# Shaping a nanobody against the F-box protein At1g11810

The starting design is a 122-residue nanobody that lays its CDR3 loop across strands and neighbouring loops of At1g11810, an F-box protein from Arabidopsis thaliana. Every structure and outcome here comes from computation, and none from measurement.

Target sequence: MTTTMSTLPVVLVDEILARVPITSLRSLRSTCKKWEASSKTNLVGGKATARKSSHVGFILIGDKICSMKLDLNGGDDFVDTSVNQVSAFDGFAISQLFHCDGLLFCISNNHYSNYTLMVCNMYLGETRLIQNRSLFESYQNFCSYAFGYDSSKNRNHKILRNNSVSGGYEIYSLKSDSWKDLNVDLEKSIHLWRLGSVSLKGNAYFRVIKVIEEGVWEYNLLCFDFTRESFGKLLSLPFESLGDEGEGIMVISCVRDDHLAVLYQRDTLGIWISTEIEPNKVSWREFLQVDLATLDGFPDVFIAGRFIVDEEKQVVVVFGQETELDLNHGNAFIFGRDGYFTSFTVGDAPPEDFTSYVPSLVSLQIDKTGKRKARDD

Starting nanobody: ELQLVESGGGLVQAGGSLTVSCAASGFTFSSYAMGWSRQAPGKERELVANITSGGSTYYRDTVKGRFTISRDNAKNTLYLQMNSLKPEDTAMYYCAKSWEVKGEVFTPFSYWGQGTQVTVSG

This is the structural model for those sequences.
Amino acid sequence: MTTTMSTLPVVLVDEILARVPITSLRSLRSTCKKWEASSKTNLVGGKATARKSSHVGFILIGDKICSMKLDLNGGDDFVDTSVNQVSAFDGFAISQLFHCDGLLFCISNNHYSNYTLMVCNMYLGETRLIQNRSLFESYQNFCSYAFGYDSSKNRNHKILRNNSVSGGYEIYSLKSDSWKDLNVDLEKSIHLWRLGSVSLKGNAYFRVIKVIEEGVWEYNLLCFDFTRESFGKLLSLPFESLGDEGEGIMVISCVRDDHLAVLYQRDTLGIWISTEIEPNKVSWREFLQVDLATLDGFPDVFIAGRFIVDEEKQVVVVFGQETELDLNHGNAFIFGRDGYFTSFTVGDAPPEDFTSYVPSLVSLQIDKTGKRKARDD
Amino acid sequence: ELQLVESGGGLVQAGGSLTVSCAASGFTFSSYAMGWSRQAPGKERELVANITSGGSTYYRDTVKGRFTISRDNAKNTLYLQMNSLKPEDTAMYYCAKSWEVKGEVFTPFSYWGQGTQVTVSG
Repeated sequence: MTTTMSTLPVVLVDEILARVPITSLRSLRSTCKKWEASSKTNLVGGKATARKSSHVGFILIGDKICSMKLDLNGGDDFVDTSVNQVSAFDGFAISQLFHCDGLLFCISNNHYSNYTLMVCNMYLGETRLIQNRSLFESYQNFCSYAFGYDSSKNRNHKILRNNSVSGGYEIYSLKSDSWKDLNVDLEKSIHLWRLGSVSLKGNAYFRVIKVIEEGVWEYNLLCFDFTRESFGKLLSLPFESLGDEGEGIMVISCVRDDHLAVLYQRDTLGIWISTEIEPNKVSWREFLQVDLATLDGFPDVFIAGRFIVDEEKQVVVVFGQETELDLNHGNAFIFGRDGYFTSFTVGDAPPEDFTSYVPSLVSLQIDKTGKRKARDD
Repeated sequence: ELQLVESGGGLVQAGGSLTVSCAASGFTFSSYAMGWSRQAPGKERELVANITSGGSTYYRDTVKGRFTISRDNAKNTLYLQMNSLKPEDTAMYYCAKSWEVKGEVFTPFSYWGQGTQVTVSG
């Protein structure tokens, strides 16, 4: 049983990925280069005069990875979206998606009790399957993950895994192609959000709660430093949550590739951007505050998810979930200053796990010596 | 004072059904996500199902369609109805709680009971 189950999912995954049409990979590569060029063009002429802002990345809709291009054009009411399912992942039900250093880390809960873990360089058309430590470890479908790299010369990419049952931590190294147990010194009063960390400059940032006493807790931010392989100190947030007792929603996202943004939703929607962010230090500035109760036509129930900050247009794009009356549609909202908001449909299911994408030349191939092949050589 | 007490385990024939329950005390049951895990001899403990305070459920693929998790917030009780049982479902079953905000569950589960044994013969 165990040998058959483990062997079958791995072999099937390899065969599917090996059969991705070269033309599909080339087309995606061309699209990524275009996205990079468009982003650089928007920096010319200063921030206040930009007429077009483009955001390019990947997003989960249902359990499918889709490429997304979002253009915020001149007028306040114009938004162009292009959302296309990535056929390379057909046959996988993707539950989580991470981006770091131009690589995608994907978690699929497809087959008979097994998870498939893979790292993809979509620009180079390379895919690497991550071996689990043993056949029985793949039973864990409630693990929390983070993706990052250390400060070594050639950046060793790593995956952190927290077992939601045992509370234990493991870390995988792409360079050594192996897992190891990690002895983590983290206070028992700190609890990590089960879904989704955000990678920034090689490290991972988690939404956490710190429990003060039974029924009393507050949001905090926590960094896992992939160079030290340890958590940093709790990082302060620009909002108060202690008296909130589960009323507010905290979400984090990246801004470009060097800052973190935090969203806090209650009766108001507040967005702050870090002015400085390191494993043990953070500073914040306010970006946008929206009084949701004053928005005419805004739905009565909205739960914010991942979001995109557009500093040029002074708006935020928030993916989220409305009331259950229309569970077959995924919507996103654009909020701006002075009560501006609009919405658009993204897909047939609520969108999740949006991540901006920047192409990379990082190679995932391993030579016969077990060392990662460097493309730049 | 914080306690989770599992009960309802026993011996059952393959293809049969069984319900296990968990009585909770010492905390505000309705404010937490609750879950069931199991551990077979020589195996790691695995999370089988969880349920949010609002009733949203999640199941491990191997039990989806056969097991049903439910909660009665008025009685501070968590349930797992297990149908179409197989010998590989034999395990010690534990209930646990976890922190929850707006339907999102935090990790790890913060407390576990002592368990109740389920044995499936055949």

Numbering runs sequentially along each chain, without an antibody scheme. In CDR3, W99 and F106 cover a largely nonpolar target patch around H191 and I209. Binder V105, T107 and F109 form backbone hydrogen bonds with target R194, L192 and S164, respectively. On the flanks, CDR1 meets target E214 and CDR2 meets target N141 and F142.

Each step changes the template, meaning the best design so far, and is compared with it.

## Step 1: N50T + F109N

Binder N50 rests on target F142, and F109 pairs its backbone with target S164. What happens with threonine and asparagine in their places?

Predicted binding is weaker, so the template stays. The variant cannot be placed reliably on the target, which leaves the cause unclear.

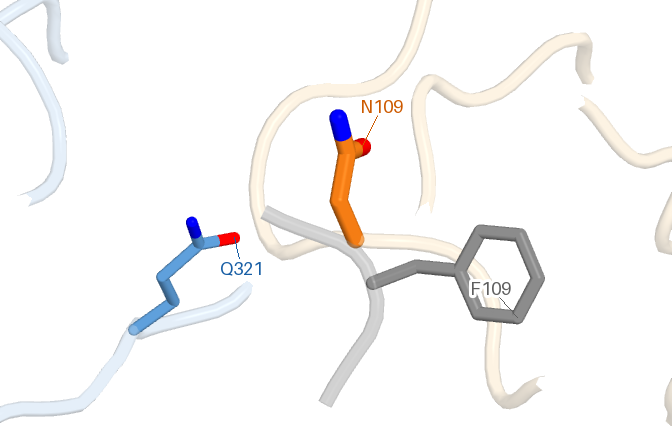
F109N near target Q321, with the old side chain gray, the new one orange and the target blue. Only one of the repeated predictions is pictured each time, with dashes for its possible hydrogen bonds; some don't hold up in repeat predictions, and the text doesn't count them.

## Step 2: Y59Q + K97Y

Binder Y59 only grazes target N141, as K97 does target E214. Do changes at these positions matter?

Predicted affinity is essentially unchanged, and neither is kept. Q59 brushes target F142, while Y97 finds no lasting partner. Elsewhere, gains and losses may cancel: binder L2 reaches target E214, for example, as binder Y32 loses its hydrogen bond there.

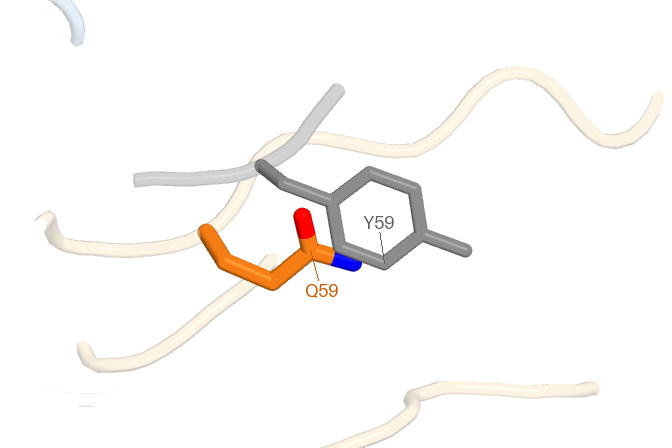
Y59Q, with no target residue near enough to draw.

## Step 3: N50S + K102H

Binder N50 lies against target F142, and K102 in CDR3 against target I249. How do a smaller serine and a histidine ring fare?

Predicted affinity increases, and both changes enter the template. S50 hardly reaches F142, but H102 keeps the I249 contact and hydrogen-bonds to the backbone of target G246 and G248. Glycines leave their backbone accessible, which may suit a compact polar ring, although the two changes are not tested separately.

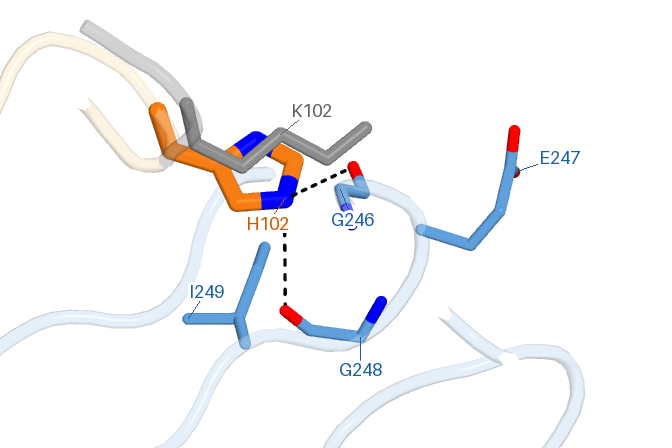
K102H beside target G246, E247, G248 and I249.

## Step 4: E104V

E104 in CDR3 leans on target W193. Can nonpolar valine take over beside that aromatic ring?

The change is predicted to destabilize the complex greatly and is dropped. No dependable pose emerges. Short, branched valine may lack the reach to cover W193, and it offers no negative charge to nearby target R207.

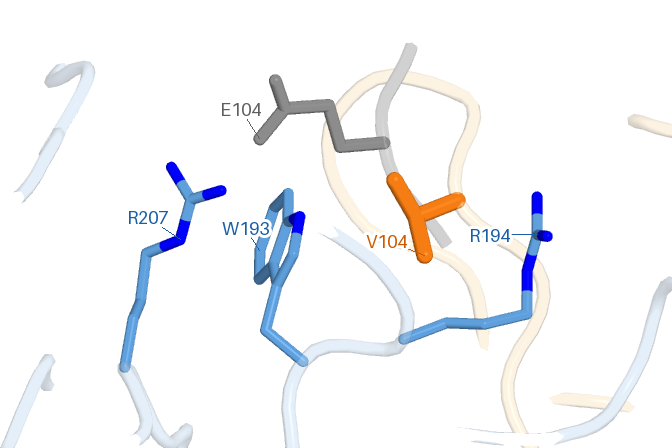
E104V with target W193, R194 and R207.

## Step 5: W99T

Binder W99 spreads over target H191, I209, V211 and W217. What does the much smaller threonine do here?

Predicted binding is far weaker, and the template keeps tryptophan. The model finds no convincing placement, plausibly because threonine cannot cover so broad a patch.

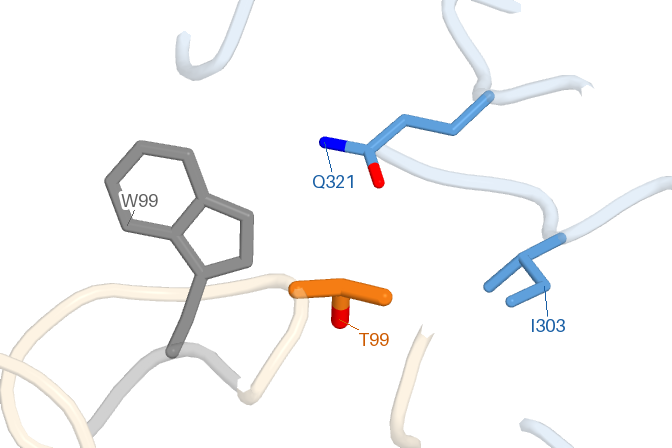
W99T with target I303 and Q321.

## Step 6: W99F

Phenylalanine offers the same patch a single aromatic ring in place of the fused pair of W99. How does it compare?

The calculation disfavors it, so it is set aside. F99 still touches target H191, I209 and V211 but misses W217, and binder H102 loses its hydrogen bond to target G248. Reach seems to matter as well as aromatic character.

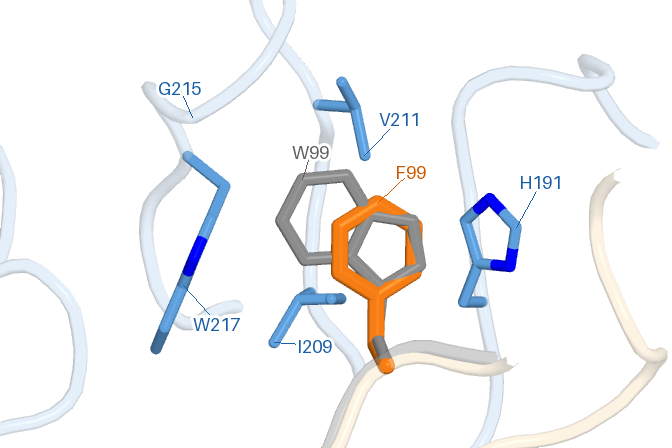
W99F among target H191, I209, V211 and W217.

## Step 7: W99Y

Tyrosine brings a single ring tipped with a hydroxyl. What happens when it replaces W99 on that patch?

W99Y is expected to enhance affinity and joins the template. Y99 contacts target H191, I209, V211 and W217 and adds a hydrogen bond to target E214. As with phenylalanine, binder F27 leaves E214 and H102 loses its bond to G248. Tyrosine's advantage therefore probably lies in covering the whole patch while reaching its polar rim.

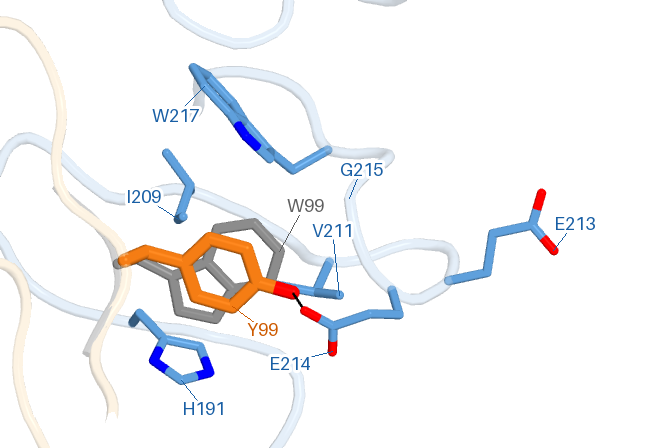
W99Y among target H191, I209, V211, E214 and W217.

## Step 8: Y99I + V101S

Binder Y99 now spans the patch and bonds to target E214, while V101 touches target W217. Can isoleucine and serine fill these roles?

Predicted affinity decreases sharply, and the template stands. The nanobody adopts a different pose, with I99 on target I209 and W217 and S101 just skimming target G246. Losing both a ring and a nonpolar neighbour likely undermines the packing, though their shares are unknown.

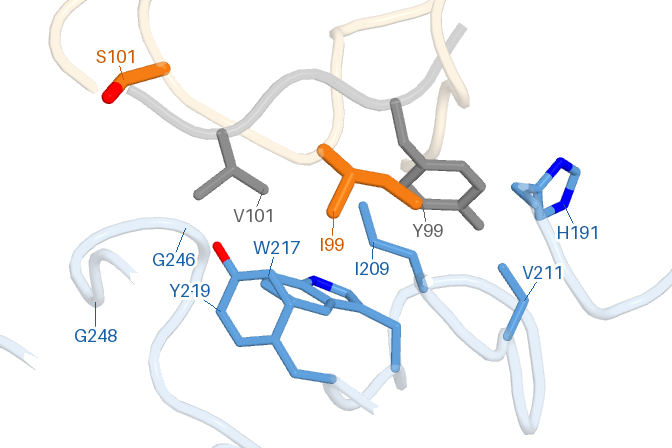
Y99I + V101S with target H191, I209, V211, W217 and G246.

## Step 9: V101I + F106Y + S110D

In CDR3, V101 meets target W217, F106 nestles among target H191, L192, W193, V208 and I209, and S110 has no regular partner. What follows from adding a carbon, a hydroxyl and a negative charge, respectively?

Predicted binding is much stronger, and all three are carried forward. I101 reaches I209 as well as W217. Y106 retains the old ring's contacts and hydrogen-bonds to target R207. D110 rests on H191, although it lies near the like charge of target E214. Binder H102 also regains its bond to target G248.

Fuller nonpolar packing and added hydrogen bonding could explain the gain, but no single change can claim it.

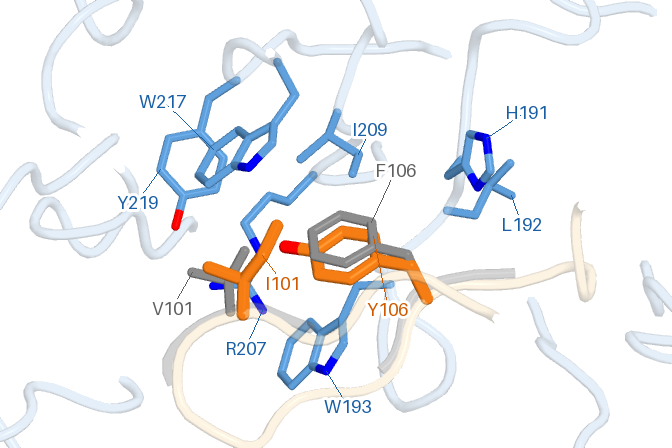
V101I + F106Y with target H191, W193, R207, I209 and W217.

## Step 10: H102R + D110Y

Binder H102 bonds to the backbone of target G246, E247 and G248, while D110 sits on target H191 near E214. How do arginine and tyrosine suit these acidic surroundings?

The pair is strongly disfavored by the calculation and is discarded. Y110 hydrogen-bonds to E214, but binder Y99 loses its own bond there. R102 still touches target I249, yet of the backbone bonds it keeps only that to E247. Fit to this loop may count for more than complementary charge, though either change could be responsible.

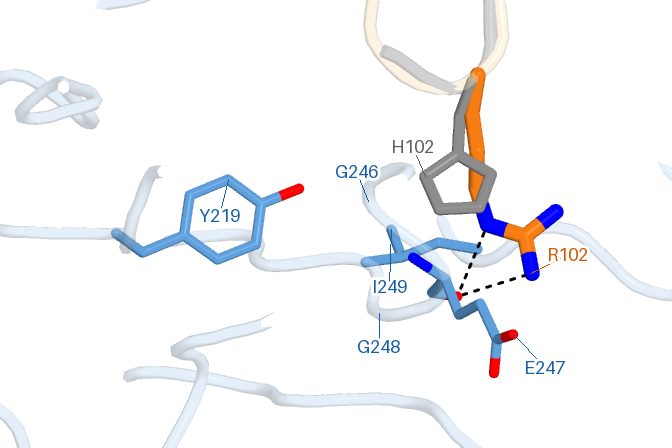
H102R beside target G246, E247, G248 and I249.

## Step 11: P108A

P108 in CDR3 tucks against target S164 and G167. Is alanine, also small and nonpolar, an adequate substitute?

P108A is expected to reduce affinity greatly, so proline stays. The pose shifts, and A108 touches target H191 instead. Proline restricts the backbone, so it probably holds its neighbours T107 and F109 in position for their hydrogen bonds.

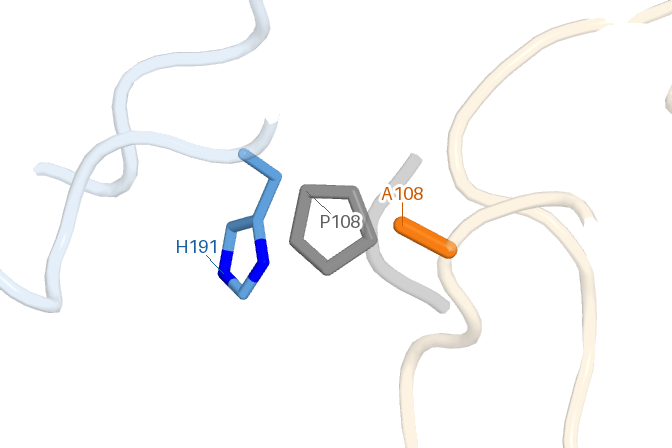
P108A with target H191.

## Step 12: S50A + Y58N + Y106Q

In CDR2, S50 touches target F142 and Y58 touches both N141 and F142. Binder Y106 fills the site around target W193 and bonds to R207. What if all three become smaller?

Predicted affinity decreases, leaving the template as it is. A50 and N58 both maintain contact with F142, and N58 hydrogen-bonds to N141. Q106, however, retains only W193, and binder V105 loses its backbone bond to target R194. The missing ring at 106 is the likeliest cause, although it is not isolated.

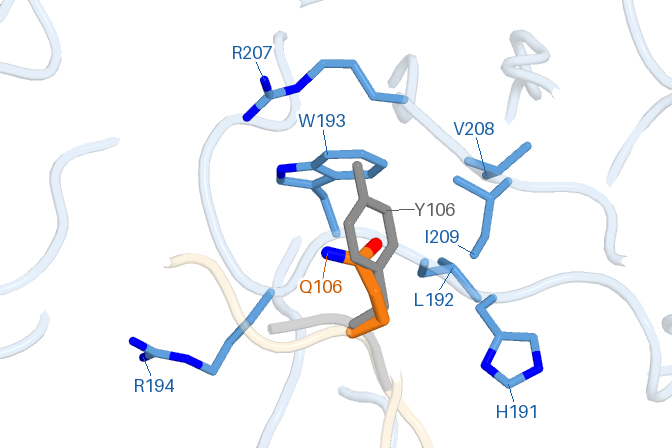
Y106Q among target H191, L192, W193, R194, R207 and I209.

## Step 13: Y32T + F109R + D110Q

Y32 in CDR1 hydrogen-bonds to target E214 and G215. Binder F109 lies on target F142 and V165 while pairing with the S164 backbone, and D110 touches target H191. How do threonine, arginine and glutamine fare together?

They are predicted to destabilize the complex severely and are not adopted. With no trustworthy pose, contacts cannot settle why. Placing charged arginine against nonpolar residues is one plausible cost, and shortening residue 32 is another.

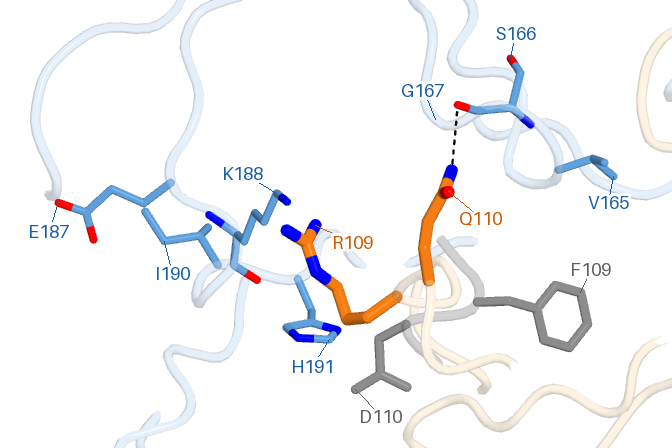
F109R + D110Q near target V165, G167, E187 and H191.

## Step 14: Y99H

Binder Y99 covers target H191, I209, V211 and W217 and bonds to E214 and the G215 backbone. Can histidine, also aromatic and able to hydrogen-bond, do the same?

Predicted binding is far weaker, so tyrosine remains. The variant has no well-defined placement. Histidine is probably too small and polar for this patch.

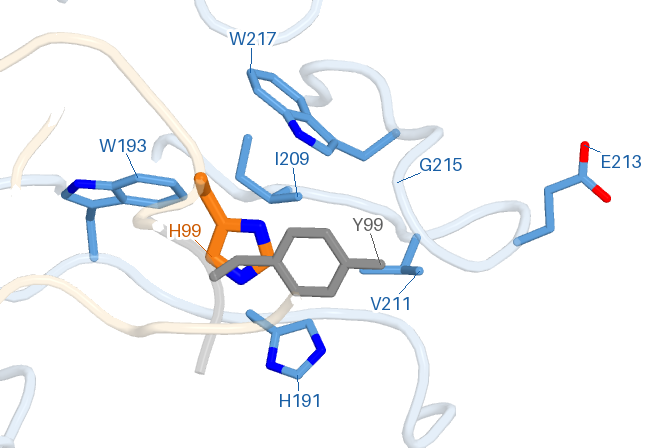
Y99H among target H191, I209, V211, G215 and W217.

## What this target wants from a binder

The best design is the template from step 9, carrying N50S + W99Y + V101I + K102H + F106Y + S110D. Its predicted binding is much stronger than that of the start.

Final nanobody: ELQLVESGGGLVQAGGSLTVSCAASGFTFSSYAMGWSRQAPGKERELVASITSGGSTYYRDTVKGRFTISRDNAKNTLYLQMNSLKPEDTAMYYCAKSYEIHGEVYTPFDYWGQGTQVTVSG

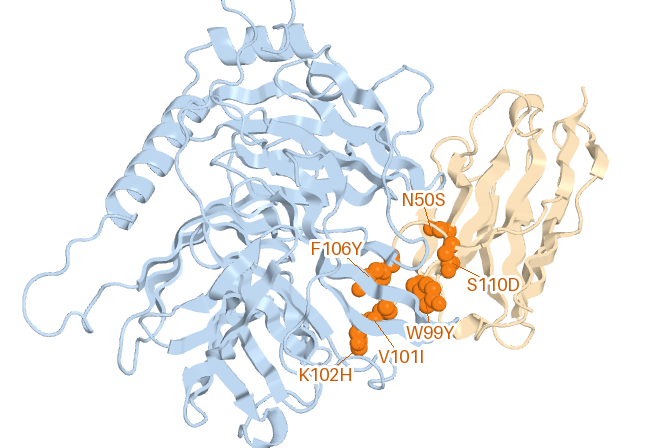
The final complex, with the target pale blue, the binder pale orange and side chains that differ from the start as orange spheres.

The predictions favor an interface carried by CDR3, with large aromatic side chains at 99 and 106 covering the target around H191 and I209. Tyrosine does best among the residues tried at 99, and tyrosines at these positions also reach target E214 and R207. Nonpolar isoleucine at 101 and hydrogen-bonding histidine at 102 belong to favored combinations, as do S50 and D110, whose separate effects are likewise unknown.

The calculation also favors keeping glutamate at 104, which in the final model forms a salt bridge with target R207, and proline at 108, amid the backbone pairing of V105, T107 and F109. It disfavors small or strongly polar residues at 99, along with combinations that remove the ring at 106 or 109 or put arginine at 102.